Biochemist: The target is the copper chaperone PCu(A)C from Gemmatimonas: MSACATAEPPPSGRIVTSAWARPADSGATGGAYLTILNADSVAVELVSASSPVAVATEVHETMEHDGMSHMMPRTTVPIAPRDSMVMKPGGLHLMLMQLTRALVVNDTIPMTLRFSRGDSVMVRIPVVSP

The starting nanobody, numbered sequentially, is: QVQLVESGGGVVQAGGSLRLSCAASGSSFIILNMAWYRQAPGNVRRLVAAIITSSGRTNYEDSVRGRFTISRDNAENTVSLQMNSLKPEDTAIYYCNVDAFPSPDDPPYKSWGQGTQVTVSS

Folding the sequences together gives this model.
């Protein structure tokens, strides 16, 4: 039996990548985007998000119908086993409602993402120029 | 562009009540947050109350909590502020404010009403 080289353990849990947010004024609604990999073999749902920079954080989905765009809030978003949920313009948004301070380019936003299996992930989301 | 039409300001005695109203109109916008701000002479404009349209969740400045109630008409982009137990310290110009999204993918811009004066006499 040939010996396999020792490899790093496979990723597990929820892993956040590609995070960014737009600049926004205090009191306004901000927008953030990220990708969540569900590295486990069991499906999960993103069930909530929160940040101290906003009174509430909601997931919204862009919907197009007959050339008109609108947004629908999502109470939960499922992530299949070993799959990713991608948030990007034209799709899913993290909406930061009633910002408690301005979001300025080069700042970071603390964000906590909570999942249906009871785990959470804290990330720092950079504010970038569009 | 979103246009905001405010009404309901006026002069009242301390302990009295007023109800402010603001209707948002215009073409092709999405509103997720509606608010009232106020500005007393010589001061900066400050948040009084806000309501998130999707959930109905409200937020109030400490000095008005329990006295003022923000509400939204389900069928329209209209926000109201019921102001009870008014005090002379509530004297200010009250401004309606919304975050208006030209599209879901664009950043919102703040839109403001012209302001309505509330004067509370002692």
């Amino acid at each position: 039996m040939s010996a396999c080289a020792t490899a790093e353990p496979p990723p597990s849990g929820r892993i956040v990548t590609s995070a960014w947010a737009r600049p926004a004024d205090s009191g306004a609604t901000g927008g953030a985007y990220l990708t969540i990999l569900n590295a486990d073999s069991v499906a999960v749902e993103l069930v909530s998000a929160s940040s101290p920079v906003a009174v509430a954080t909601e997931v919204h989905e862009t919907m197009e119908h007959d050339g008109m765009s609108h947004m629908m809030p999502r109470t939960t978003v499922p992530i299949a086993p070993r799959d990713s949920m991608v948030m990007k313009p034209g799709g899913l948004h993290l909406m930061l409602m009633q910002l408690t301070r301005a979001l300025v380019v080069n700042d970071t936003i603390p964000m906590t993402l909570r999942f249906s299996r009871g785990d959470s992930v804290m990330v720092r989301i950079p504010v970038v120029s569009p | 562009q979103v246009q905001l039409v405010e009404s309901g300001g006026g002069v009242v005695q301390a302990g009295g009540s007023l109800r402010l109203s603001c209707a948002a109109s215009g073409s092709s916008f999405i509103i997720l947050n509606m608010a009232w701000y106020r500005q007393a002479p010589g001061n900066v404009r400050r948040l009084v109350a806000a309501i998130i349209t999707s959930s109905g969740r409200t937020n109030y400045e400490d000095s008005v909590r329990g006295r003022f109630t923000i509400s939204r008409d389900n069928a329209e982009n209209t926000v109201s502020l019921q102001m009870n137990s008014l005090k002379p310290e509530d004297t200010a110009i009250y401004y309606c404010n919304v975050d208006a999204f030209p599209s879901p993918d664009d950043p919102p811009y703040k839109s403001w009403g012209q302001g309505t004066q509330v004067t509370v006499s002692s």

Structural biologist: Every structure and binding verdict here is computed, not measured.

Biochemist: Step one mutates the nanobody with N33R+D105A. N33 hydrogen-bonds to target Q98, and D105 to target R22, T62, G90 and H93. Tighter or looser?

Structural biologist: Predicted binding is far looser, with no reliable pose. Alanine cannot make aspartate's side-chain bonds and arginine may crowd Q98, so either could be responsible. We keep the start as the working design.

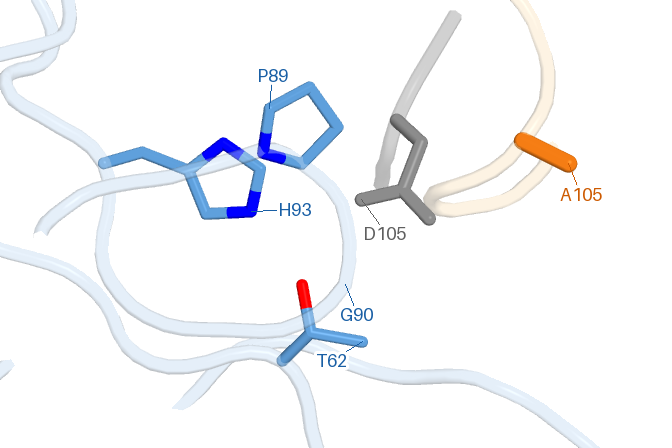
D105A near target T62, G90 and H93, with old side chains gray, new ones orange and target residues blue. These views use one predicted model apiece and draw its polar contacts as dashes; the text goes by what most predictions agree on, which may be fewer bonds.

Biochemist: Suppose we swap in F101L+K110S. In CDR3, F101 rests against target T29 and M95, while K110 touches A28 and bonds to S26's backbone. An upgrade?

Structural biologist: A large predicted downgrade, without convincing docking. Both replacements are smaller and may fall short of their partners.

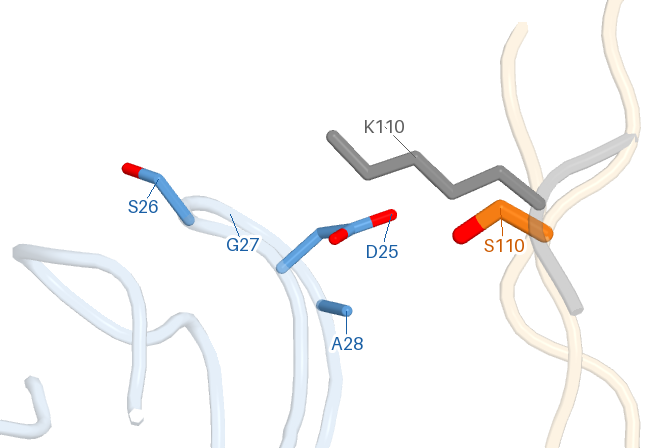
K110S near target S26 and A28.

Biochemist: Is I30T+P104N+D106S an improvement? I30 in CDR1 touches target H70, P104 lies against target T62 and S69 through M71, and D106 has no steady partner.

Structural biologist: Yes, a predicted improvement, and our new working design. T30 packs against target M71 and hydrogen-bonds to its backbone, which isoleucine's side chain cannot do. N104 and S106 make no lasting contact. F101 gains target M71 and P107 gains R22, while L32 leaves H60 and M97. The new bond may help, but the mutations share the credit.

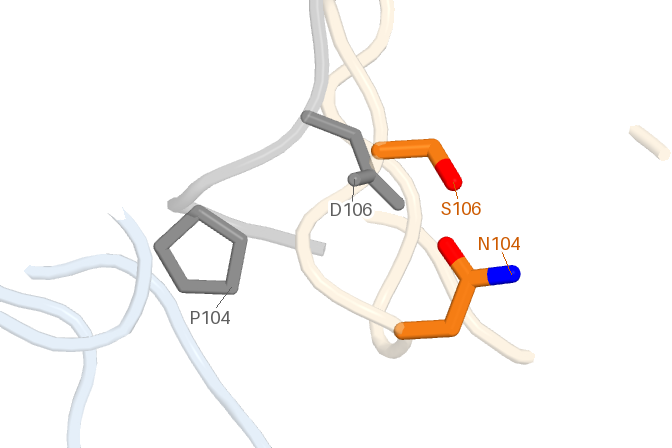
P104N+D106S, with no target residue close enough to draw.

Biochemist: Does L32F+S54A+N59L tighten binding? L32 touches target T29. In CDR2, S54 bonds to target E58 and meets P73, while N59 grazes Q98.

Structural biologist: It loosens greatly in the prediction, leaving no trustworthy pose. Alanine lacks the hydroxyl that suits E58's carboxylate, and phenylalanine may be too bulky.

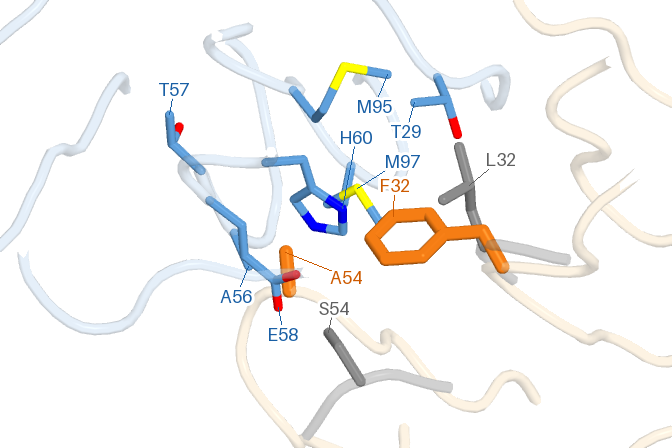
L32F+S54A near target T29, E58 and H60.

Biochemist: Would F101P+S103N be an upgrade? F101 now sits against target M71 and H93, and S103 hydrogen-bonds with target S69.

Structural biologist: No, a steep computed downgrade, and placement is uncertain. Proline removes the aromatic ring and restricts the backbone, possibly reshaping CDR3.

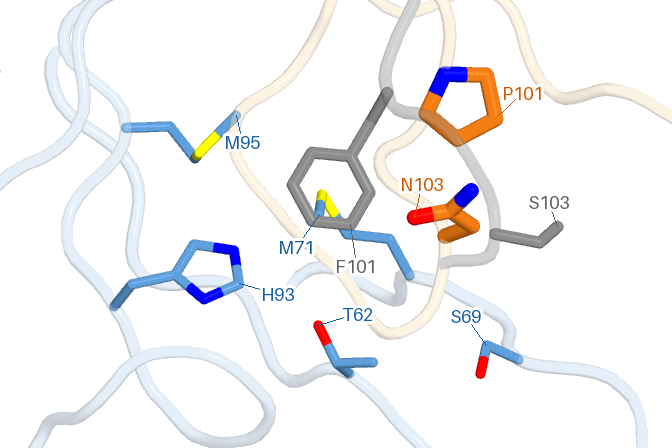
F101P+S103N near target S69, M71 and H93.

Biochemist: Does S54L+S103P+P107G improve things? The serines bond to target E58 and S69 respectively, and P107 leans on target R22.

Structural biologist: It is a big predicted step backward, with no dependable pose. Leucine cannot bond to E58, and moving a proline may alter the loop's shape.

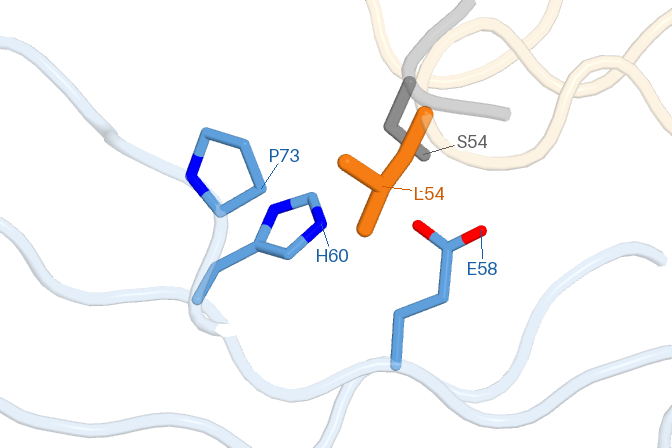
S54L near target E58, H60 and P73.

Biochemist: How about T30I+N104P+S106T? T30 holds target M71's backbone, while N104 and S106 lack steady partners.

Structural biologist: Modelled binding is much looser. I30 touches target H70 and M71, P104 meets T62 and S69, and T106 stays free. The added packing apparently cannot make up for the lost backbone bond, though the cause isn't isolated.

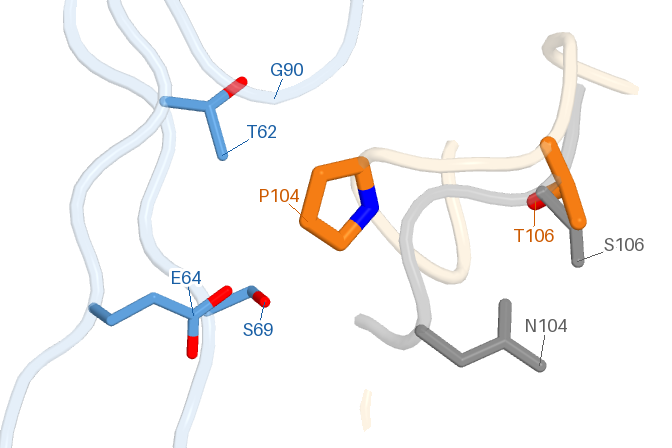
N104P+S106T near target T62, E64 and S69.

Biochemist: Suppose we take S54E+F101L+S103N, changing residues that contact target E58 and P73, M71 and H93, and S69, respectively. An upgrade?

Structural biologist: A severe predicted downgrade, with no settled pose. Glutamate would face E58's like charge, and leucine offers less surface than phenylalanine.

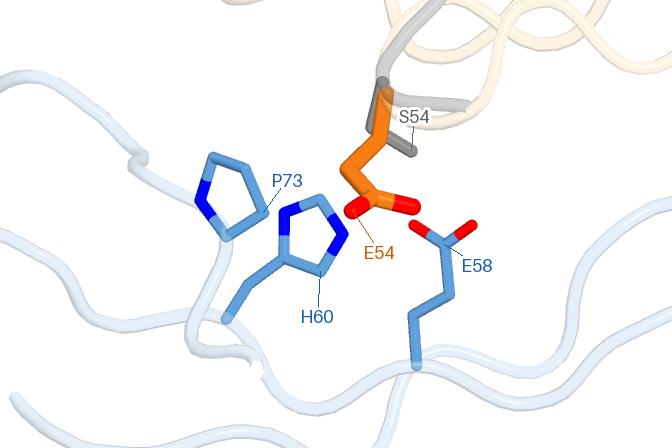
S54E near target E58, H60 and P73.

Biochemist: Is R57Q+K110R an improvement? R57 touches target V55 and bonds to its backbone; K110 touches target A28 and now bonds to G27's backbone.

Structural biologist: Yes, a computed improvement, so it becomes the working design. Q57 only brushes target V55 and A56. R110 keeps A28 and bonds to S26's backbone. D99 regains target A28 and S103 adds a backbone bond with S69, though P108 loses T29. Arginine's broad guanidinium may suit that target loop, but Q57 could contribute too.

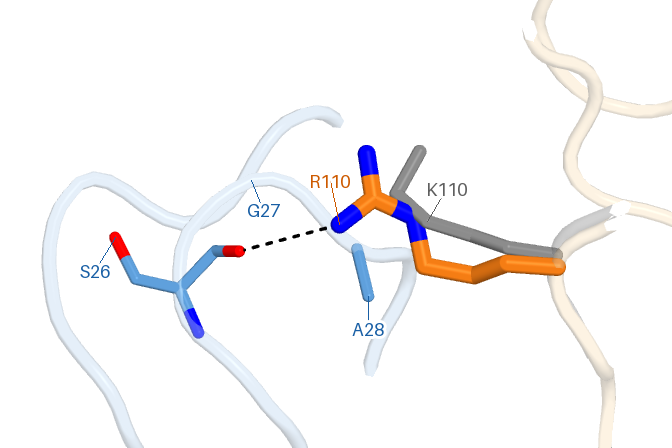
K110R near target S26, G27 and A28.

Biochemist: Tighter or looser with A50L+N59F+D99V? A50 skims target Q98, N59 now hydrogen-bonds to it, and D99 bonds to target T29.

Structural biologist: Far looser by prediction, with no credible docking. Hydrophobic replacements probably leave those polar partners unsatisfied.

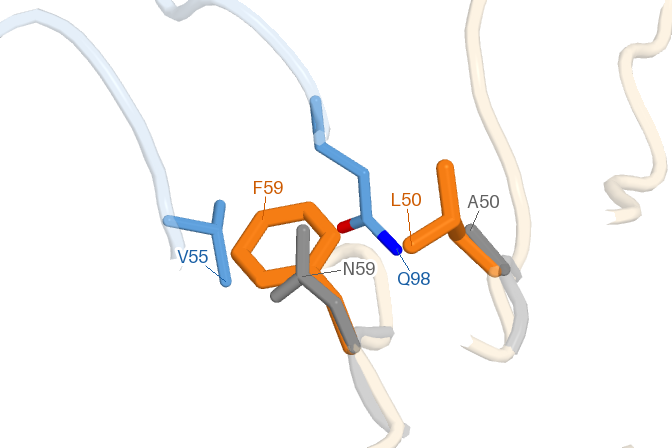
N59F+A50L near target V55 and Q98.

Biochemist: Would N33H+S103W+R110G be an upgrade? These residues hydrogen-bond to target Q98, S69 and S26, respectively.

Structural biologist: No, a major modelled downgrade. H33 bonds to target T29 instead and touches M97 and Q98. W103 lies along target M68 through H70 without hydrogen bonds, G110 loses contact, and N59 stops bonding to Q98. Weaker anchoring at Q98 and S26 may explain it.

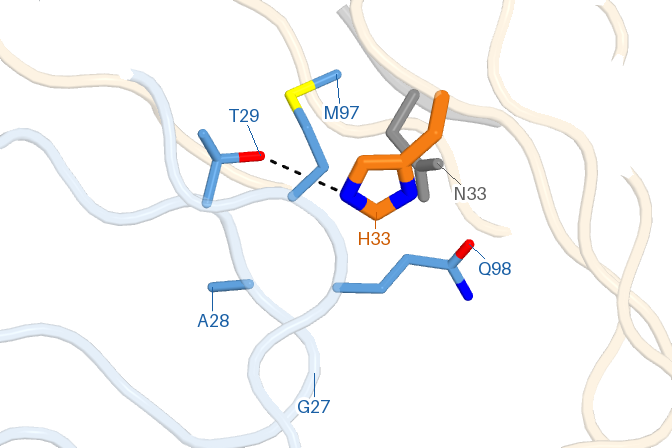
N33H near target T29, M97 and Q98.

Biochemist: Does N59D+D99K+P107G improve matters? N59 bonds to target Q98, D99 to T29's side chain and backbone, and P107 touches R22.

Structural biologist: It is predicted to be a long step backward, with no reliable pose. Lysine cannot accept hydrogen bonds as aspartate does, and glycine may slacken CDR3.

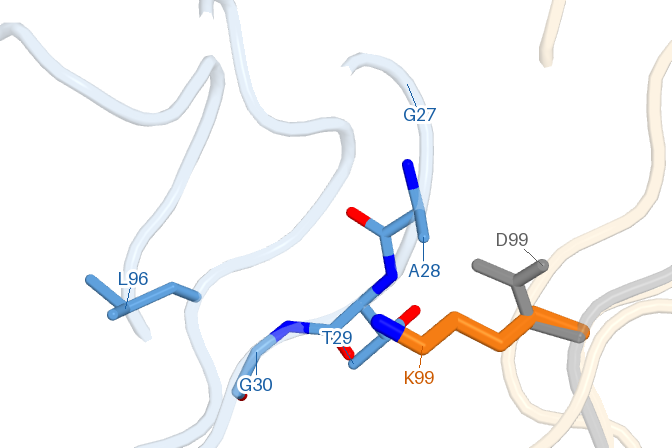
D99K near target A28, T29 and G30.

Biochemist: What does S28N+S55T+F101I do to binding? S28 grazes target M68, S55 grazes E58, and F101 presses on M71.

Structural biologist: Predicted binding loosens sharply. Each replacement keeps the same partner, so the contacts don't explain it.

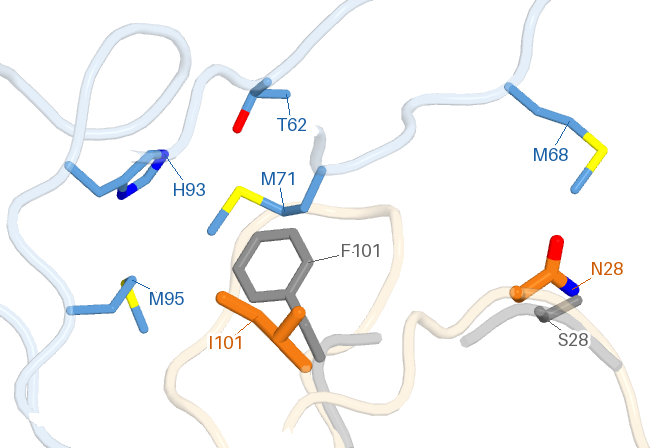
F101I+S28N near target M68, M71 and H93.

Biochemist: Suppose we swap in T53P+P102G+S103K. T53 and P102 have no steady partners; S103 touches target M68 and bonds with S69. An upgrade?

Structural biologist: Yes, a predicted upgrade, and it becomes the working design. P53 and K103 make no lasting contact and G102 brushes target S69, so S103's bonds are dispensable here. F101 gains target T62 and P108 gains M95. Perhaps glycine lets CDR3 settle differently, but no mutation is tested alone.

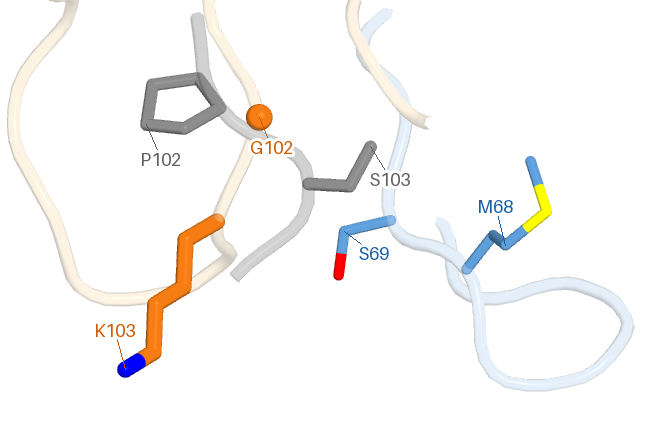
S103K+P102G near target M68 and S69.

Biochemist: Is T30I+Q57I+N104P an improvement? T30 bonds to target M71, Q57 skims V55 and A56, and N104 now touches T62 and bonds to E64.

Structural biologist: No, a large computed setback. I30 meets target H70 and M71, I57 stays peripheral, and P104 touches T62 and S69 and bonds to G90 through its backbone. Losing the bonds to M71 and E64, plus N59's to Q98, plausibly outweighs that.

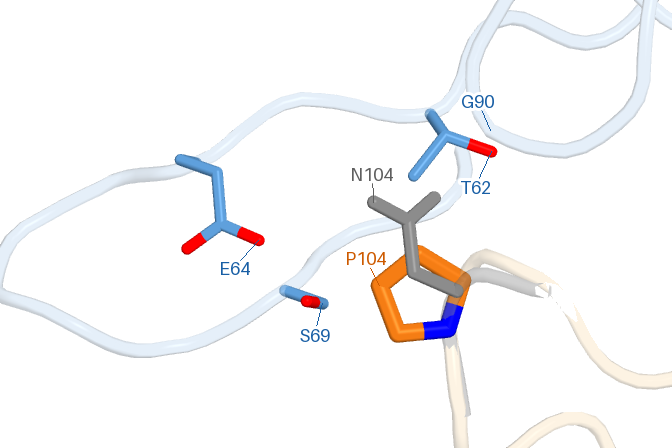
N104P near target T62, E64, S69 and G90.

Biochemist: Which design is best overall?

Structural biologist: The one carrying I30T+T53P+R57Q+P102G+S103K+P104N+D106S+K110R, confidently docked and predicted to bind far better than the start: QVQLVESGGGVVQAGGSLRLSCAASGSSFTILNMAWYRQAPGNVRRLVAAIIPSSGQTNYEDSVRGRFTISRDNAENTVSLQMNSLKPEDTAIYYCNVDAFGKNDSPPYRSWGQGTQVTVSS

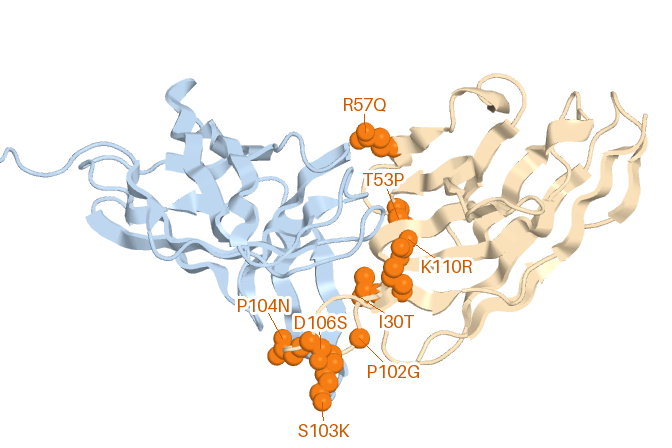
The final complex, with target pale blue, binder pale orange and mutated side chains as orange spheres.

Biochemist: What does this target want from a binder?

Structural biologist: The predictions favor compact polar side chains that hydrogen-bond: binder T30 to target M71's backbone, N33 and N59 to Q98, S54 to E58, D99 to T29, and N104 to E64. Around them comes packing: binder F101's ring on target T62, S69 and M71, L32 on T29 and M71, I52 on M97, P107 on R22, P108 on T29 and M95, and long R110 on A28.

They disfavor hydrophobic replacements for those polar residues, like charge facing target E58, lysine at binder position 99, and shrinking binder positions 101, 107 or 110. Since mutations always come in groups, each preference remains an inference.